# Editing an antibody against a YdeI/OmpD-associated protein

The starting design was an antibody Fv, a pair of heavy-chain and light-chain variable domains, seated against a largely helical surface of a bacterial YdeI/OmpD-associated family protein. The structures and binding effects described here may be plausible, but all were computed rather than measured.

Target sequence: MRKKSVLTLPTNLRNVLIQEDVLAAYEARPFYQRNDYIQWIAGAKRVETANKRIAQMVEELRSGNIYMNMAYNRGKD

Starting design: VH: EVQLVESGAEVKKPGSSVKVSCKASGGTSNDYRMSWVRQAPGQGLEWMGRIYIKYGIKRYAQKFQGRVTITADESTSTAYMELSSLRSEDTAVYYCARRDLNEGNKESEYWGQGTTVTVSS VL: QSALTQPASVSGSLGQSVTISCTGTSSDAGRLKDVSWYQQHPGKAPNLMIYDTVRASGVSNRFSGSKSGNTASLTISGLQAEDEADYYCSSLLGGGIRVFGGGTKLTVL

This is the structural model for those sequences.
Amino acid sequence: MRKKSVLTLPTNLRNVLIQEDVLAAYEARPFYQRNDYIQWIAGAKRVETANKRIAQMVEELRSGNIYMNMAYNRGKD
Amino acid sequence: EVQLVESGAEVKKPGSSVKVSCKASGGTSNDYRMSWVRQAPGQGLEWMGRIYIKYGIKRYAQKFQGRVTITADESTSTAYMELSSLRSEDTAVYYCARRDLNEGNKESEYWGQGTTVTVSS
Amino acid sequence: QSALTQPASVSGSLGQSVTISCTGTSSDAGRLKDVSWYQQHPGKAPNLMIYDTVRASGVSNRFSGSKSGNTASLTISGLQAEDEADYYCSSLLGGGIRVFGGGTKLTVL
Repeated sequence: MRKKSVLTLPTNLRNVLIQEDVLAAYEARPFYQRNDYIQWIAGAKRVETANKRIAQMVEELRSGNIYMNMAYNRGKD
Repeated sequence: EVQLVESGAEVKKPGSSVKVSCKASGGTSNDYRMSWVRQAPGQGLEWMGRIYIKYGIKRYAQKFQGRVTITADESTSTAYMELSSLRSEDTAVYYCARRDLNEGNKESEYWGQGTTVTVSS
Repeated sequence: QSALTQPASVSGSLGQSVTISCTGTSSDAGRLKDVSWYQQHPGKAPNLMIYDTVRASGVSNRFSGSKSGNTASLTISGLQAEDEADYYCSSLLGGGIRVFGGGTKLTVL
């Protein structure tokens, strides 16, 4: 599903992305990926699960070509 | 108040490894970063790497990539730094440093007393 | 050599102000992020003074940090004898890696 606008990045998650120097990489992602990350993390029932999803998001943003364990073409093609 | 106590001084031979521990007391949160910083005699501070405890995210300075391993055991509130393939230039004081986010979004940082590692033939 | 340049030494008289600079290289222009300042007295561990231009908990308001372009500055006003120490800056680089400057010895005259 695509949204017309990007969901607001929660403050605590934004701080993690800054500390890991991946905020620019996040902002370069398509709207649907950014929204999906936020919803995916927010949907975690347990803190341990949320933390693992945040760590996975950080590592995927560092690699630049992975989206939720799937290969993803970074270009607009 | 968080206190960090490091393991005792070590004398090592070249080619061996050292593992320094850093035990935290007084903290109740795992939302912190534990860094390792060394200082050779008469020299400045050198950042080695860091673990973001809550998320298990590790970062290493490029100079130490492949030689340093940073780990943590939350059940004992202890972080570890292991440096392999030691050389004489690794002789230094090794500090652990913990940075916490406190109330009002202020940050506090706590340092261990330092562990002297001497590498000599 | 460090990616952050600090003067080797600075001096100031009791009661005066002093400023210590921390400059990224030209290849790192505009890349100073989350700059921190540390004070280290001889034989002691470093102590965090400033993080991202904000004073750390318990630090005197005589210490202030600022940043302009690729240069960060630590200003110490109302110099006291106890301010005589080594001062280090650090900056967050890409990939969540930090680096320290080479350090500045402050002498209080």

Numbering runs sequentially along each chain, not by an antibody scheme. Heavy-chain CDR-H2 supplied much of the packing: Y52 lay on target V16, K54 on target N51, Y55 on target V16, N51 and I54, and I57 on target E20, A55 and V58. Salt bridges joined heavy-chain R50 and R59 to target E20, and light-chain K33 to target D21. Target Q19 met both heavy-chain R33 and light-chain L92.

Each round edited the working design, meaning the best so far, and was judged against it.

## Round 1

Heavy-chain Y55→N sharply reduced predicted binding and was discarded. The tyrosine had spanned target V16, N51 and I54, whereas the asparagine variant could not be placed reliably. A small polar amide probably could not replace a broad ring against this partly hydrophobic patch.

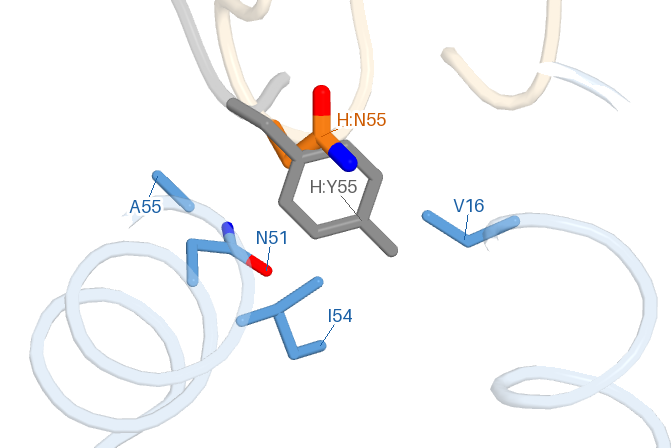
Heavy-chain Y55→N, with the old side chain in gray, the new one in orange, and target V16, N51, I54 and A55 in blue. Throughout, dashed lines are the polar contacts of just the one model drawn; the text follows the consensus of the predictions, so the two can differ.

## Round 2

Light-chain G95→D left predicted binding essentially unchanged, so glycine stayed. This CDR-L3 position hydrogen-bonded to target D21 before and after, through a backbone interaction that did not require glycine. Elsewhere, heavy-chain R33 and light-chain L92 stopped packing against target Q19, with no evident net cost.

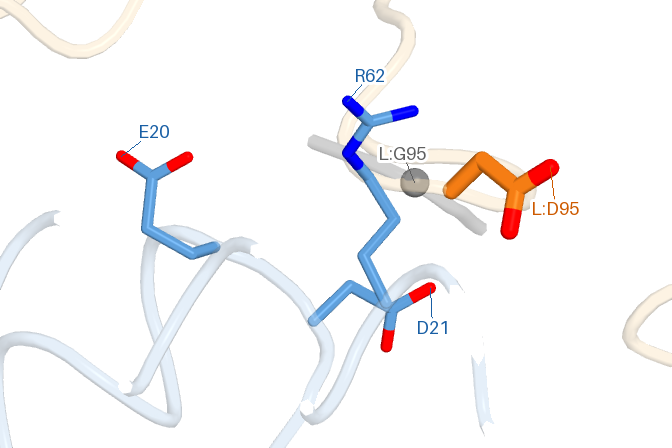
Light-chain G95→D beside target E20, D21 and R62.

## Round 3

Heavy-chain Y52→F/R59→L with light-chain G95→Y underperformed badly in silico and was dropped. Heavy-chain Y52 had rested on target V16, and heavy-chain R59 had formed salt bridges with target E20 and E59, despite the like charge of target R62 nearby. No dependable complex emerged. The lost charge, the missing hydroxyl or the new bulk near target D21 could each have contributed.

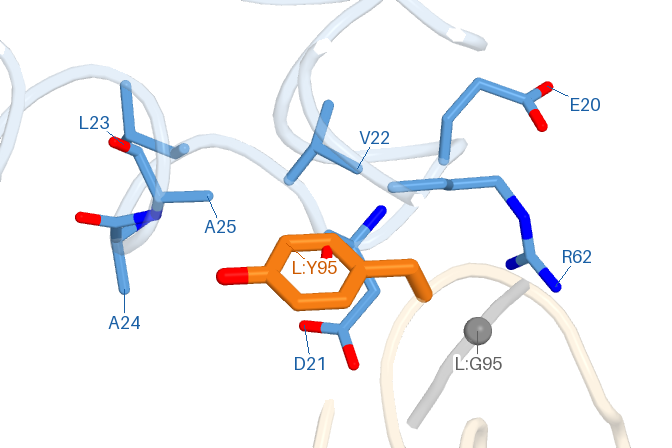
Light-chain G95→Y, overlaid on the earlier pose, among target residues including E20, D21 and R62.

## Round 4

With light-chain D34→T/G95→M, the antibody was predicted to bind far worse, and neither edit was kept. D34, in CDR-L1, had only grazed target Q19, while G95 had made the backbone hydrogen bond to target D21. The variant's placement was uncertain. Methionine may have crowded its loop, but the two effects could not be separated.

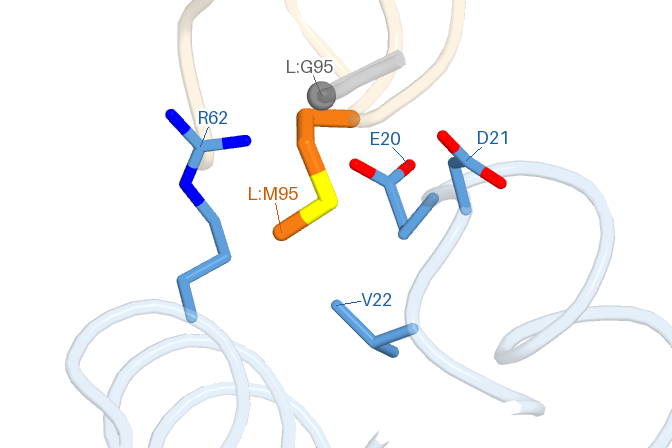
Light-chain G95→M, superimposed on the earlier pose, with target E20, D21, V22 and R62.

## Round 5

Predicted binding was greatly reduced by heavy-chain Y52→V/I57→K, and the pair was rejected. These CDR-H2 residues had covered target V16 and target E20, A55 and V58, respectively; their replacements' contacts could not be established. Shrinking the aromatic side chain and bringing a charge to a largely nonpolar patch were both plausible costs.

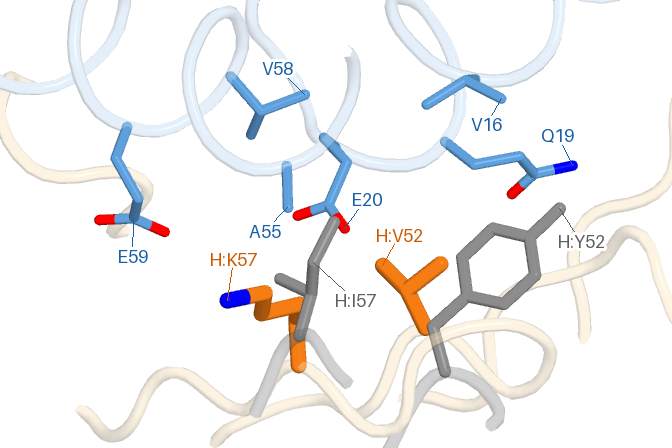
Heavy-chain Y52→V/I57→K with target V16, Q19, E20, A55, V58 and E59.

## Round 6

Light-chain G94→L was predicted to bind much worse and was set aside. The glycine had merely brushed target D21, yet the leucine variant had no trustworthy binding geometry. So faint a contact did not explain the loss. Perhaps CDR-L3 needed glycine's small size or backbone freedom here.

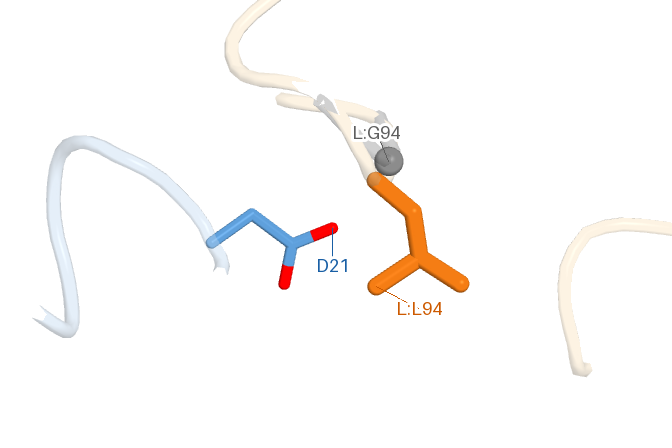
Light-chain G94→L, laid over the earlier pose, near target D21.

## Round 7

After heavy-chain K54→S, predicted binding was about the same, and lysine remained. It had packed against target N51, which the shorter serine scarcely reached. Packing on target E20 passed from heavy-chain I57 to R59, and light-chain G95 lost its backbone bond to target D21. The lysine's charge appeared dispensable.

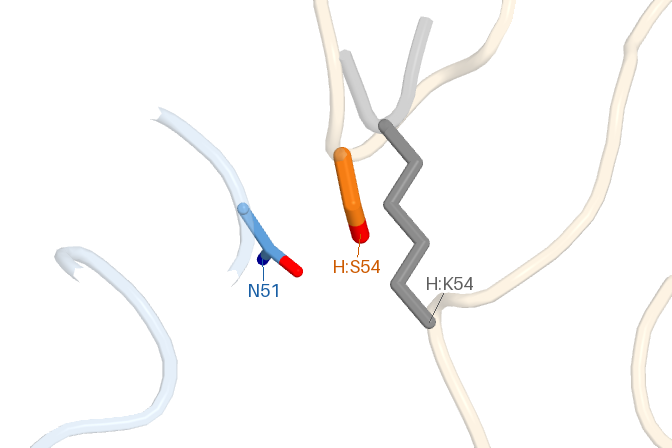
Heavy-chain K54→S next to target N51.

## Round 8

Light-chain L93→I made no appreciable difference to predicted binding and was not adopted. The leucine, in CDR-L3, had been at the edge of contact with target D21, and its isomer made no consistent contact. Neighbouring L92 also lost its packing against target Q19. Position 93 seemed to contribute little directly.

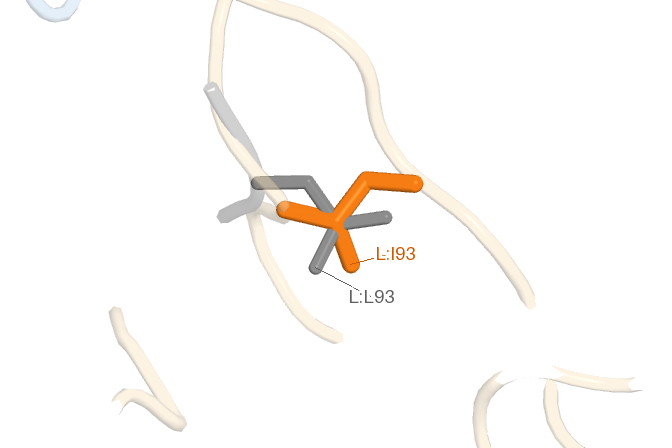
Light-chain L93→I, with no target residue near enough to show.

## Round 9

Predicted binding was effectively unchanged by light-chain L92→F, so the working design kept leucine. That residue had lain against target Q19, whereas phenylalanine only skimmed it. A larger side chain did not produce closer packing.

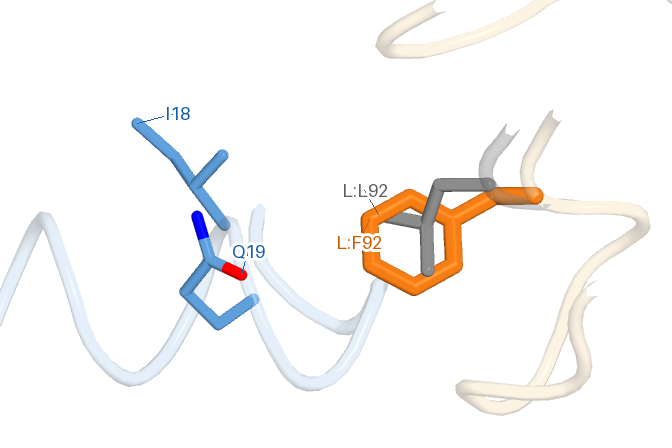
Light-chain L92→F alongside target I18 and Q19.

## Round 10

Light-chain D34→L improved predicted binding and entered the working design. Where aspartate had hardly reached target Q19, leucine packed against both target I18 and Q19. A carboxylate is costly to remove from water without a partner, while leucine can cover isoleucine and the carbon portion of glutamine. That closer chemical match probably explained the gain.

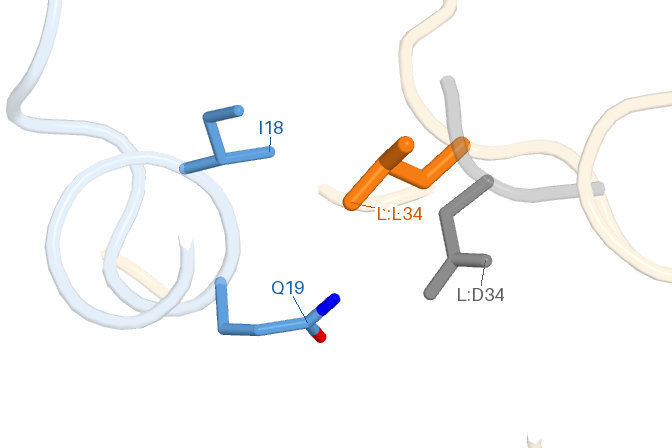
Light-chain D34→L alongside target I18 and Q19.

## Round 11

Light-chain K33→R/L92→M outperformed the working design in silico, and both edits were carried forward. Arginine preserved the CDR-L1 salt bridge to target D21, offering a flat guanidinium group well suited to a carboxylate. L92 had by now settled against target D21, and the more flexible methionine reached target Q19 as well. Either edit, or both, could have helped.

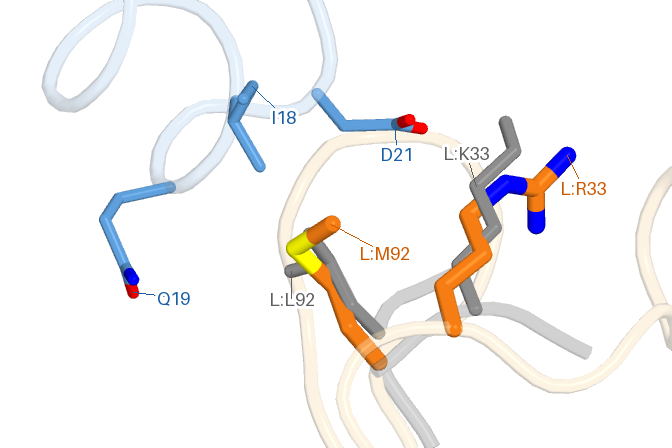
Light-chain K33→R/L92→M with target I18, Q19 and D21.

## Round 12

Combining heavy-chain R50→N/I57→W with light-chain M92→K reduced predicted binding severely, and nothing was retained. The edits removed an arginine paired with target E20, enlarged the residue over target A55 and V58, and charged the one beside target Q19 and D21. Without a credible pose, the lost salt bridge and crowding by tryptophan remained only candidate explanations.

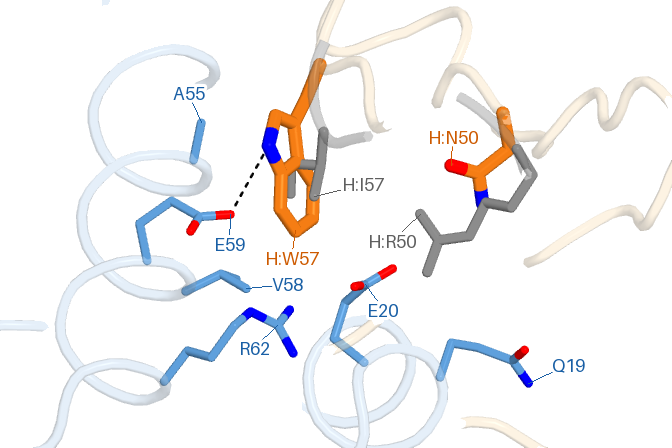
Heavy-chain R50→N/I57→W with target Q19, E20, A55, V58, E59 and R62.

## Round 13

Heavy-chain N102→D/E103→T was predicted to bind far worse and went no further. Neither original CDR-H3 residue had touched the target consistently, and the variant could not be positioned with confidence. Contacts did not explain this result, although an altered loop shape was possible.

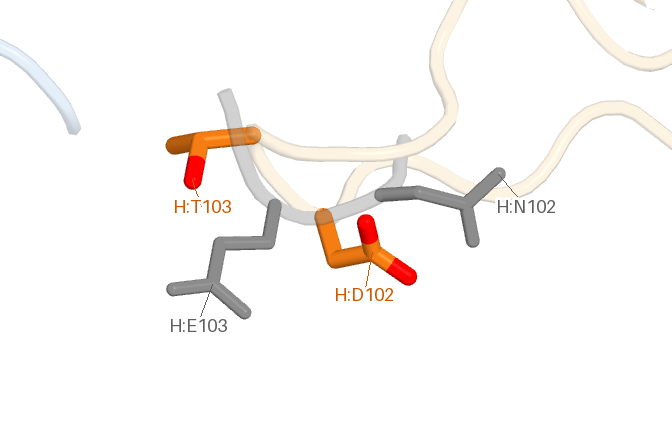
Heavy-chain N102→D/E103→T, overlaid on the earlier pose, with no target residue close enough to draw.

## Round 14

Heavy-chain R50→Q with light-chain M92→F/G96→A underperformed by a wide margin in silico and was discarded. Light-chain M92 had lain against target Q19 and D21, and G96 had lightly touched target E20 and D21; the new arrangement was unresolved. As in round 12, a neutral amide replaced an arginine paired with target E20. That suggested the salt bridge mattered, though neither round isolated it.

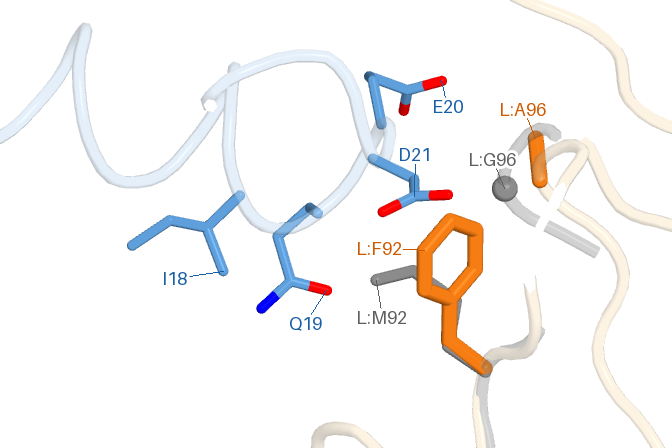
Light-chain M92→F/G96→A, superimposed on the earlier pose, with target I18, Q19, E20 and D21.

## Round 15

Heavy-chain R33→E/I53→V with light-chain M92→K left predicted binding roughly level, and the working design stood. In CDR-H1, glutamate largely gave up the arginine's packing against target Q19, while heavy-chain position 53 made no lasting contact either way. The light-chain lysine traded methionine's packing for a hydrogen bond to the backbone of target Q19. Heavy-chain Y52 and L101 gained packing on that glutamine, and light-chain L34 lost target I18. Gains and losses may have cancelled.

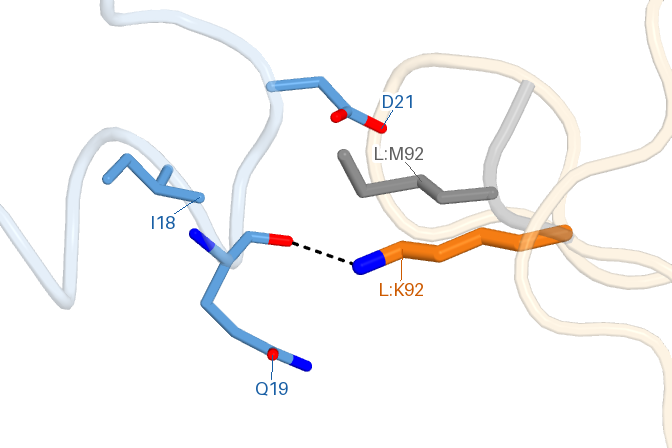
Light-chain M92→K near target I18, Q19 and D21.

## Round 16

With heavy-chain Y52→N and light-chain G95→K, predicted binding was strongly reduced, so both were dropped. The ring on target V16 was removed and the glycine bonded to target D21 gained a long side chain; no reliable pose resulted. Lost packing, crowding or repulsion from target R62 might have been responsible.

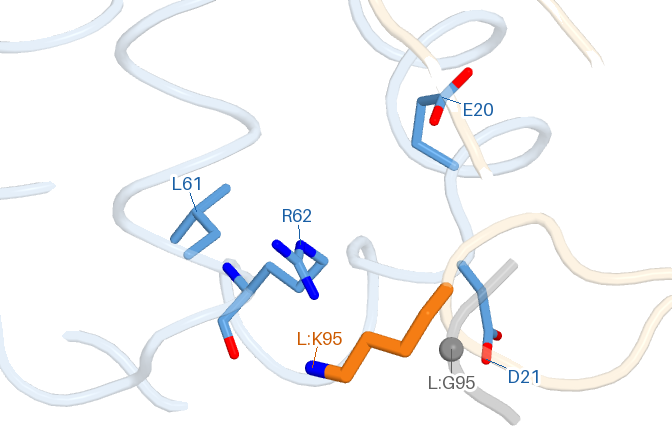
Light-chain G95→K, laid over the earlier pose, with target E20, D21, L61 and R62.

## Round 17

Heavy-chain R33→S/K54→I with light-chain I97→L was predicted to bind better and became the working design. Serine hydrogen-bonded to target Q19 where arginine had packed, isoleucine maintained the contact with target N51, and light-chain position 97 still had no persistent contact.

New hydrogen bonds also linked heavy-chain D31 to target N12, heavy-chain Y52 to target Q19, and heavy-chain R50 to that glutamine's backbone, while heavy-chain I57 left target E20. The small serine may have let its neighbours settle closer, but no edit could be credited alone.

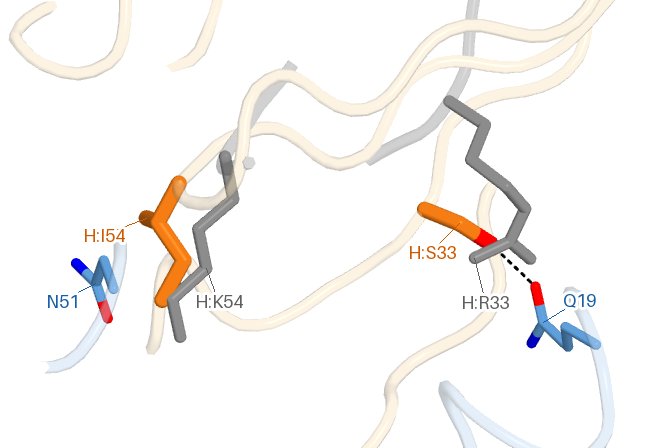
Heavy-chain R33→S/K54→I with target Q19 and N51.

## The resulting design

The best design overall came from round 17 and was predicted to bind far better than the start. It carried heavy-chain R33→S/K54→I and light-chain K33→R/D34→L/L92→M/I97→L.

Final design: VH: EVQLVESGAEVKKPGSSVKVSCKASGGTSNDYSMSWVRQAPGQGLEWMGRIYIIYGIKRYAQKFQGRVTITADESTSTAYMELSSLRSEDTAVYYCARRDLNEGNKESEYWGQGTTVTVSS VL: QSALTQPASVSGSLGQSVTISCTGTSSDAGRLRLVSWYQQHPGKAPNLMIYDTVRASGVSNRFSGSKSGNTASLTISGLQAEDEADYYCSSMLGGGLRVFGGGTKLTVL

In its confidently modelled interface, heavy-chain Y52 packed across target V16, Q19 and E20 and hydrogen-bonded to the latter two. Heavy-chain L101, in CDR-H3, lay against target N12, N15 and V16. Light-chain L34 and M92 retained their packing on target I18 and D21, respectively.

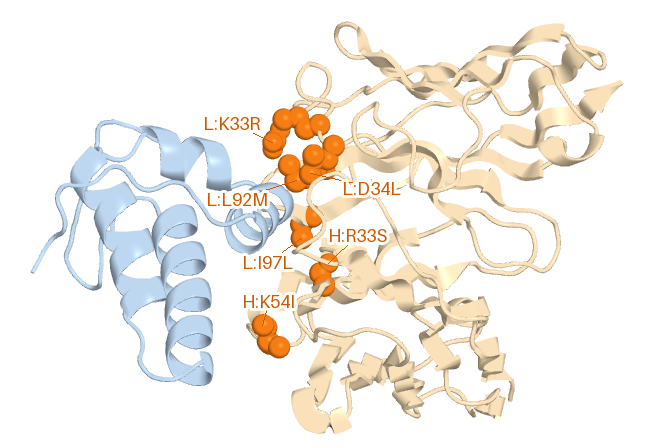
The whole final complex, with the target pale blue, the binder pale orange and side chains that differ from the start as orange spheres.

## What this target wants from a binder

The predictions favored aromatic and nonpolar packing across target V16, I54, A55 and V58, supplied by heavy-chain Y52, Y55 and I57. They also favored leucine at light-chain 34, against target I18. The evidence was clearest for heavy-chain Y55 and light-chain L34, positions that were edited alone.

At target E20 and D21, the favored partners were positive: heavy-chain R50 and R59 and light-chain R33. Small, polar heavy-chain S33 beside target Q19, nonpolar heavy-chain I54 and flexible light-chain M92 also belonged to the preferred design, though their support came from combined edits.

The predictions argued against a small polar residue at heavy-chain 55 and bulk at light-chain 94. More tentatively, they disfavored replacing heavy-chain Y52 or I57, neutralizing the arginines facing target E20, altering heavy-chain N102 and E103 together, and putting long or bulky side chains at light-chain 95, where aspartate was tolerated.